# A nanobody against an Acidimicrobiales transcriptional regulator

Target, a transcriptional regulator from Acidimicrobiales: MTLPTVLMSVRSPHVERLLSGEKTVELRRRRWRVPDGSSVLLYGSRKERAIVGSLVVKATTDGSPTAIWNAHGRASGLTRSEFRRYFDGAENAVAIEVCDVRSLEDPLTLDELRRRNPRFHVPQSYRFVPPDELAIVLNGERAQLLP

Starting nanobody, numbered sequentially along its chain: QVQLVESGGGLVQAGGSLRLSCAASGRTSSINEMGWFRQAQGKEREFVATITLSGSRKYYTNSVKGRFTISRDDATNTVYLQMNSLKPEDTAIYYCAANVDRSSLLLNERSPGVYWGQGTQVTVSS

A model of the two together, with the target as the first chain:
Amino acid sequence: MTLPTVLMSVRSPHVERLLSGEKTVELRRRRWRVPDGSSVLLYGSRKERAIVGSLVVKATTDGSPTAIWNAHGRASGLTRSEFRRYFDGAENAVAIEVCDVRSLEDPLTLDELRRRNPRFHVPQSYRFVPPDELAIVLNGERAQLLP
Amino acid sequence: QVQLVESGGGLVQAGGSLRLSCAASGRTSSINEMGWFRQAQGKEREFVATITLSGSRKYYTNSVKGRFTISRDDATNTVYLQMNSLKPEDTAIYYCAANVDRSSLLLNERSPGVYWGQGTQVTVSS
Repeated sequence: MTLPTVLMSVRSPHVERLLSGEKTVELRRRRWRVPDGSSVLLYGSRKERAIVGSLVVKATTDGSPTAIWNAHGRASGLTRSEFRRYFDGAENAVAIEVCDVRSLEDPLTLDELRRRNPRFHVPQSYRFVPPDELAIVLNGERAQLLP
Repeated sequence: QVQLVESGGGLVQAGGSLRLSCAASGRTSSINEMGWFRQAQGKEREFVATITLSGSRKYYTNSVKGRFTISRDDATNTVYLQMNSLKPEDTAIYYCAANVDRSSLLLNERSPGVYWGQGTQVTVSS
């Protein structure tokens, strides 16, 4: 079986930092159930409102917010105060190390995504993308791809 | 089985241009994405650019965006990498790759459906 693809929502400025390579770790409060090696489509959720690129999950680490900050905080692109605000009240944090960052030449806007798939939805955090949806949204092909 | 043959590498002065070609043969109807990776001496292989089956989506690593252009000739299953404004840091062996795994449309070198060429050397002198 092949590794899944996920669609992940990231807001500015974090999406730009991922694309530039300044940020190599994404931090989340929510449990991350995506296998290492999986492909990730990056959806810029604020200004971009588009798929802007992709990356690969290198490794995932769960722990307390303090442990995650000590191990991964500098690679996350967050200041200590930003981290403390984001994880205020949280008992768990997830560090998602990423690699193979790729910028899409022409971002795929939400309007175009919905034109191709009227039921397309943007996740609050992330969602799995089945292969036939990938074919429709990335290549503009209909769901002829699965026999 | 897919076979990939690269061509177009060589020695060029900084600021110059090269065009790499990669011709695919064999079971090419199964290819959904093709692209280029490179490996400089002493470094891990890194992604450079990919293009999807229809040629509608092109992805680049940040350091080559605006200088390199990937393109595809659908009739011949050939991809090209036009490399302009070359820098010494672009010196590497460039590998063509093809992905035949329909459940993953993004070329991922760890995916079991990826085929590789033998590589072509690009050397950029300062």

All structures and binding changes here are computed predictions, not measurements.

## The CDR2 loop

Problem: Evaluate R57F: is the predicted binding better, worse or equivalent?

Solution: Far worse. Binder Arg57 lies against target Leu104, Leu108 and Leu138 and hydrogen-bonds to the backbone of target Asp106. The mutant has no reliable placement. Phenylalanine removes a positive charge near target Arg116, but arginine's flexible reach and hydrogen bond probably matter more.

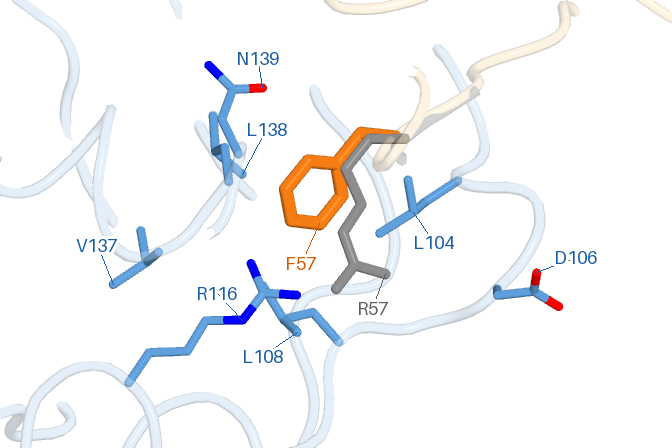
R57F overlaid on the earlier pose near target Leu104, Asp106 and Leu138, with the old side chain gray, the new one orange and target residues blue. In every panel, a dashed line is a polar contact in that particular model; the text counts only contacts that most of the models share.

## The CDR3 loop

Problem: With R110N, is the binder predicted to become less sticky toward the target?

Solution: Yes, less sticky. Binder Arg110 has no consistent target contact in the starting design, yet asparagine leaves the pose uncertain. The contacts do not explain the loss.

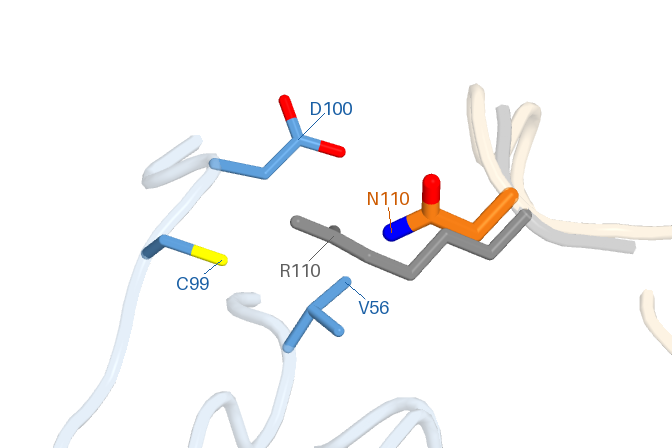
R110N near target Val56, Cys99 and Asp100.

Problem: What is the predicted verdict on R110V: a help, a hindrance or neither?

Solution: A large hindrance. The pose is again uncertain. Both a polar and a hydrophobic replacement fall short, so arginine's length or charge may matter, perhaps in shaping the loop. Binder Arg110 stays.

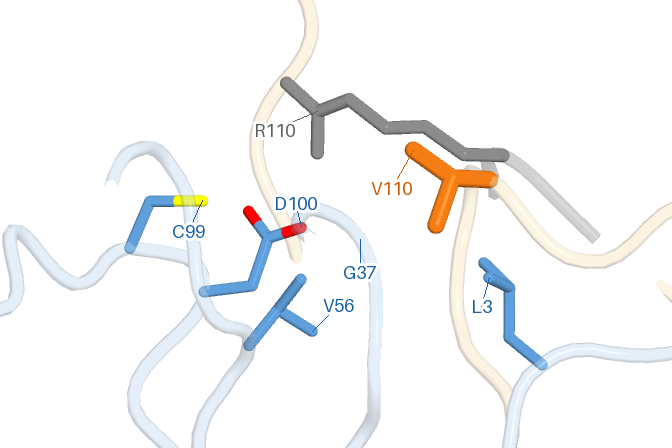
R110V overlaid on the earlier pose near target Gly37, Val56 and Asp100.

Problem: Is it true that the L106Y mutant is predicted to bind more poorly than the running best?

Solution: Yes, much more poorly. Binder Leu106 nestles against target Ser39 and Leu41, on a strand, and Leu138, on a helix. Tyrosine yields no dependable pose, possibly because its rigid, polar-tipped ring fits this partly hydrophobic patch badly.

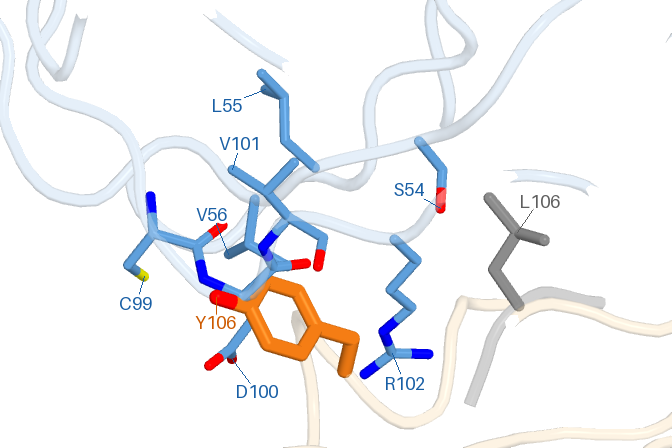
L106Y overlaid on the earlier pose near target Ser54, Val56 and Arg102.

Problem: Is the binder expected to bind better with L106K?

Solution: No, far worse. The model cannot place this mutant with confidence either. Lysine trades a branched hydrocarbon for a charge, which is probably costly to bury beside target Leu41 and Leu138. Binder Leu106 is kept.

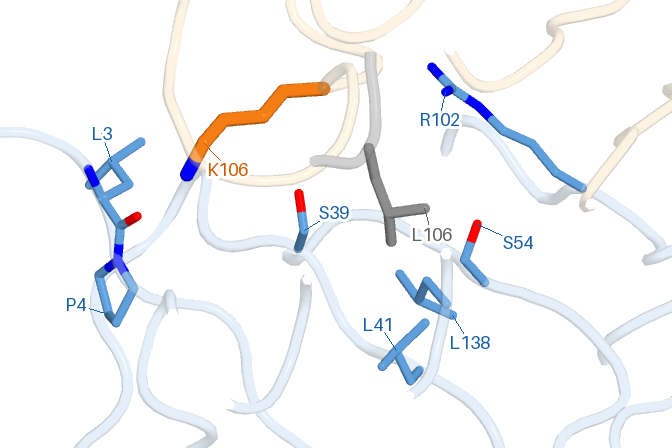
L106K overlaid on the earlier pose near target Ser39, Leu41 and Leu138.

## CDR2 along the target's strands

Problem: Evaluate K58E: a better, worse or equivalent binder in the model?

Solution: A far worse one. Binder Lys58 rests against target Glu105, and their backbones share a hydrogen bond. The mutant finds no settled pose. Glutamate could make the same backbone bond, so repulsion between two neighboring acids is the likelier cause.

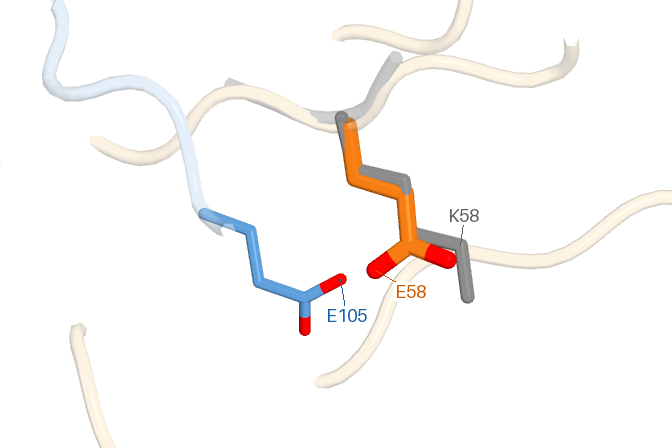
K58E overlaid on the earlier pose beside target Glu105.

Problem: Does Y59W make the binder less sticky in the prediction?

Solution: No, it becomes much stickier. Binder Tyr59 covers target Gly53, Arg102, Ser103 and Leu104. Tryptophan exchanges the contact with target Ser103 for one with target Ser54, while binder Arg57 lets go of target Leu138. The broader ring plausibly fills the space over the target's glycine more fully. This mutant becomes the running best.

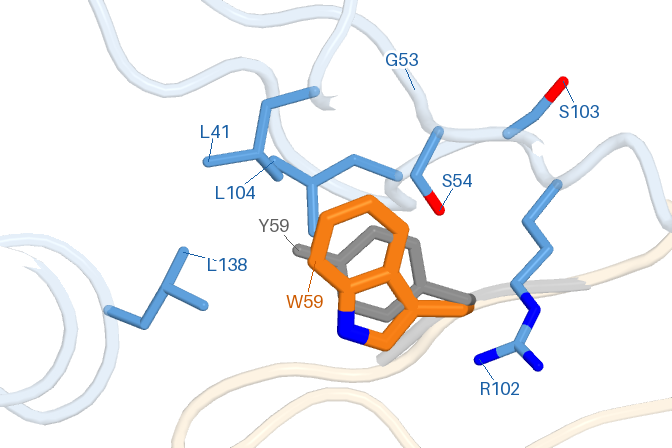
Y59W among target Gly53, Ser54, Arg102 and Leu104.

Problem: Is W59H a help, a hindrance or neither for predicted binding?

Solution: A major hindrance. Binder Trp59 spans target Gly53, Ser54, Arg102 and Leu104, whereas histidine gives no trustworthy pose. Its smaller, more polar ring probably covers too little of this surface, so tryptophan stays.

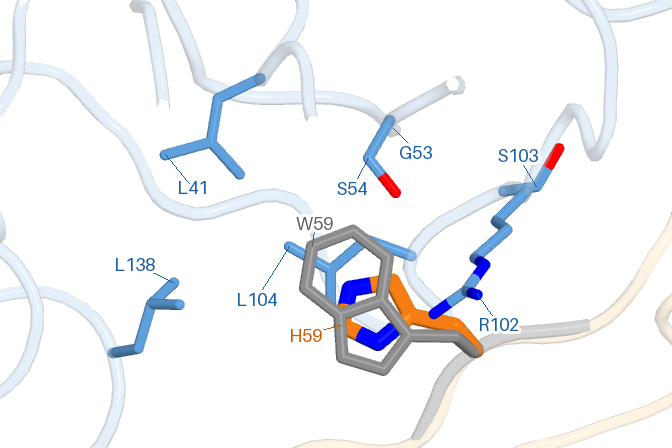
W59H overlaid on the earlier pose near target Gly53, Arg102 and Leu104.

## CDR3 and the neighboring CDR2 tip

Problem: A colleague expects the E109P mutant to bind more poorly than the running best. Does the prediction agree?

Solution: No, it is predicted to bind more strongly. Binder Glu109, in CDR3, sits close to the like-charged target Asp100. Proline only grazes target Asp100 and Arg102. Meanwhile, binder Trp59 and Leu105 gain contact with target Leu138, and the backbone of binder Leu106 hydrogen-bonds to target Arg102. Relieved repulsion and a stiffer loop may both contribute. The substitution is carried forward.

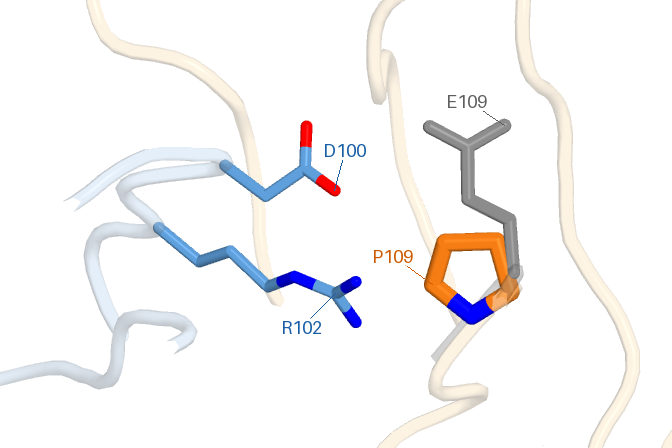
E109P beside target Asp100 and Arg102.

Problem: Does the modelled binding improve with S54R/S104G?

Solution: Yes, it improves. In CDR2, binder Ser54 hardly reaches target Asn139 and Glu141. The longer arginine lies against both and forms a salt bridge with the glutamate. Binder position 104, in CDR3, has no lasting contact as serine or glycine. The charge pairing is a plausible explanation, but neither substitution is tested alone. Both join the running best.

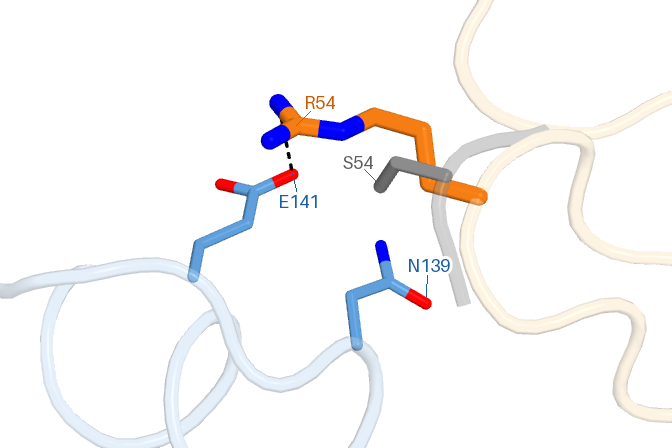
S54R beside target Asn139 and Glu141.

Problem: Evaluate L106E: is the computed binding better, worse or equivalent?

Solution: Worse. Binder Leu106 now touches target Ser39, Leu41 and Ser54, and glutamate holds none of these contacts. Binder Asn108 also loses its hydrogen bonds to target Ser39 and the Gly37 backbone, and binder Arg54 stops packing against target Glu141. Like lysine and tyrosine, glutamate seems ill suited to a site that favors a compact hydrophobic group. Leucine remains.

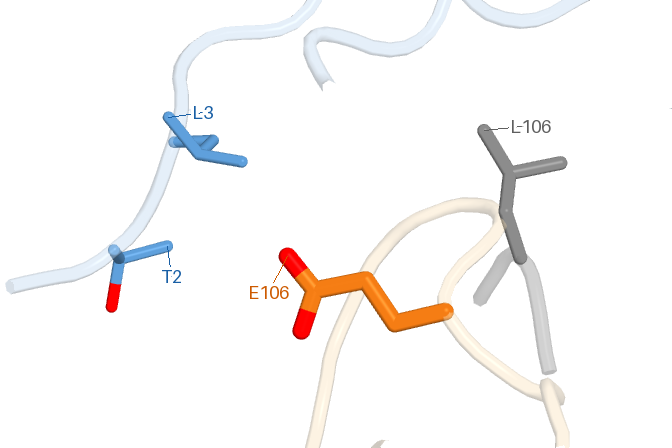
L106E near target Thr2 and Leu3, with the earlier binder overlaid on the new pose.

Problem: With R102G, is the binder expected to become less sticky?

Solution: No, about equally sticky. Binder Arg102, in CDR3, only brushes target Gln144, so its side chain seems dispensable. The glycine backbone hydrogen-bonds to target Thr2, and binder Arg57 regains target Leu138, but binder Arg54 loses its packing and salt bridge with target Glu141. These changes may offset one another, or the bridge may matter little. The running best is unchanged.

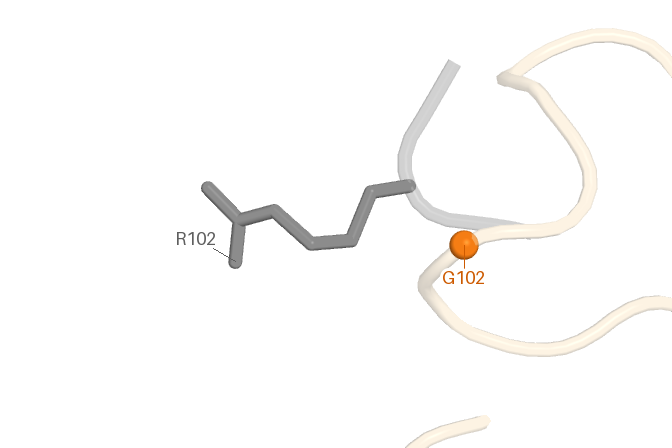
R102G, with the earlier binder overlaid on the new pose and no target residue close enough to draw.

Problem: What is the model's verdict on L105A: help, hindrance or neither?

Solution: Neither, really. Binder Leu105, in CDR3, leans on the helical target residues Leu134 and Leu138, while alanine makes only faint contact with target Thr5 and Leu134. This hydrophobic packing apparently adds little. With no gain, the substitution is set aside.

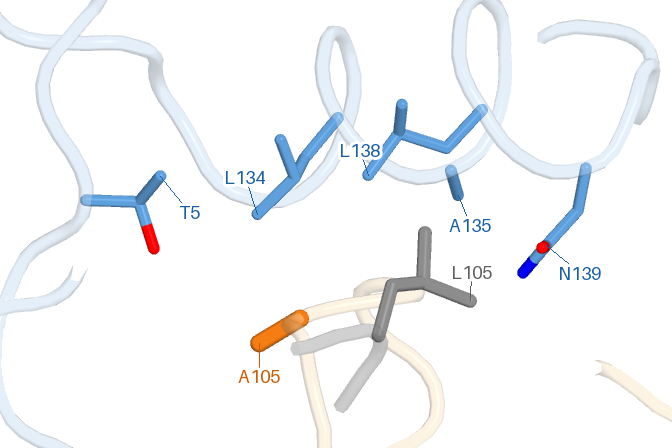
L105A near target Thr5, Leu134 and Leu138.

## The surface around target Leu41

Problem: Is it true that the W59Y mutant is modelled to bind more poorly than the running best?

Solution: Yes, far more poorly. Tyrosine at this CDR2 position returns to its original partners, target Gly53, Arg102, Ser103 and Leu104, and gives up target Ser54. Tryptophan's advantage thus persists alongside the later substitutions, supporting the inference that ring size matters here. Binder Trp59 is retained.

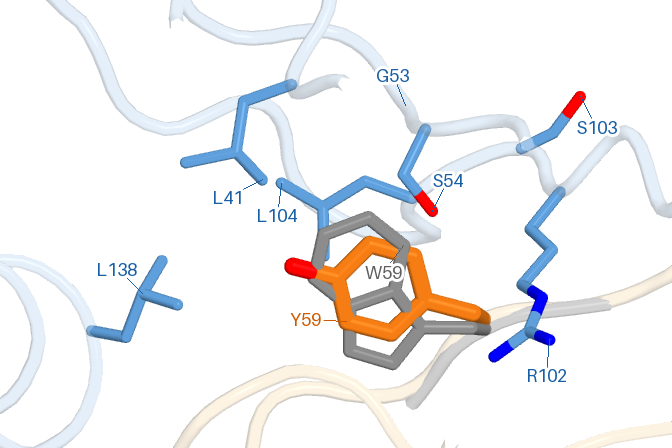
W59Y among target Gly53, Ser54, Arg102 and Leu104.

Problem: Is the binder predicted to bind better with S103I/L106I?

Solution: No, about the same. In CDR3, binder position 103 shifts its contact from target Pro131 to Thr2. Binder Ile106 keeps target Ser39 and Leu41 and exchanges target Ser54 for Leu138. Isoleucine's similarity to leucine probably preserves the fit, though the paired substitutions could mask each other's effects. Neither is kept.

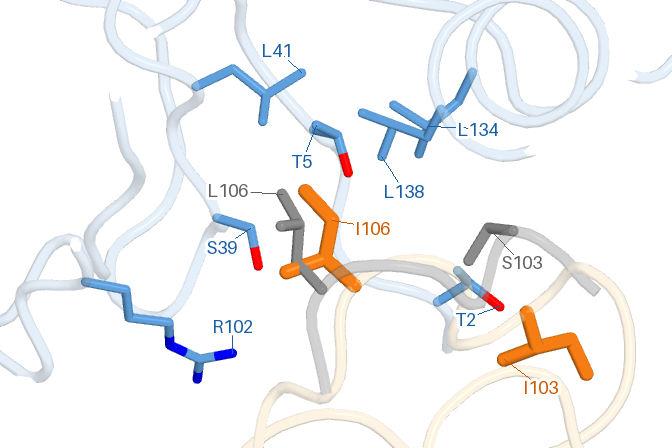
S103I/L106I near target Thr2, Ser39, Leu41 and Leu138.

## The interface as a whole

The best design carries S54R/Y59W/S104G/E109P. It has a confidently modelled interface and is predicted to bind far better than the starting nanobody.

Final sequence: QVQLVESGGGLVQAGGSLRLSCAASGRTSSINEMGWFRQAQGKEREFVATITLRGSRKWYTNSVKGRFTISRDDATNTVYLQMNSLKPEDTAIYYCAANVDRSGLLLNPRSPGVYWGQGTQVTVSS

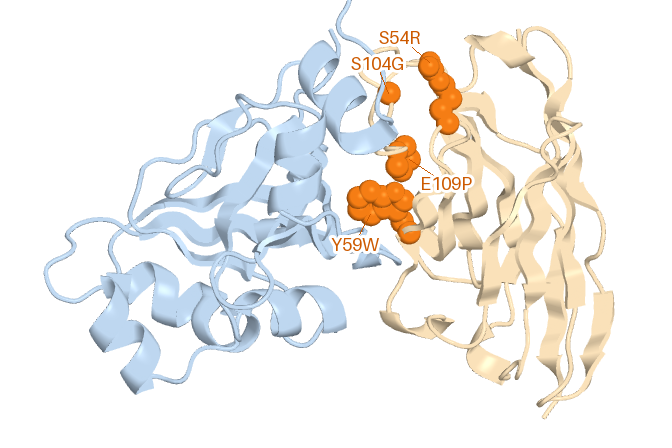
The final complex, with the target pale blue, the binder pale orange and side chains that differ from the start as orange spheres.

The predictions favor a binder that follows the target from Arg102 to Glu105. Binder Lys58 and Tyr60 make backbone hydrogen bonds to target Glu105 and Ser103, respectively, and binder position 59 does best with tryptophan's broad ring over target Gly53 and Ser54. Binder position 106 prefers a branched aliphatic side chain against target Ser39 and Leu41.

They also favor arginine at binder positions 57 and 110. In the final model, binder Arg57 packs against target Leu104 and Leu108 and forms a salt bridge with target Glu112, while binder Arg110 contacts target Val56 and the Val57 backbone. Proline suits binder position 109, and binder Arg54 facing target Glu141 is favored in combination with binder Gly104. Binder positions 102 and 105 each tolerate a small residue.

The predictions argue against acids facing target Asp100 or Glu105, smaller rings at binder position 59, charges or tyrosine at binder position 106, and the replacements tried for binder Arg57 and Arg110.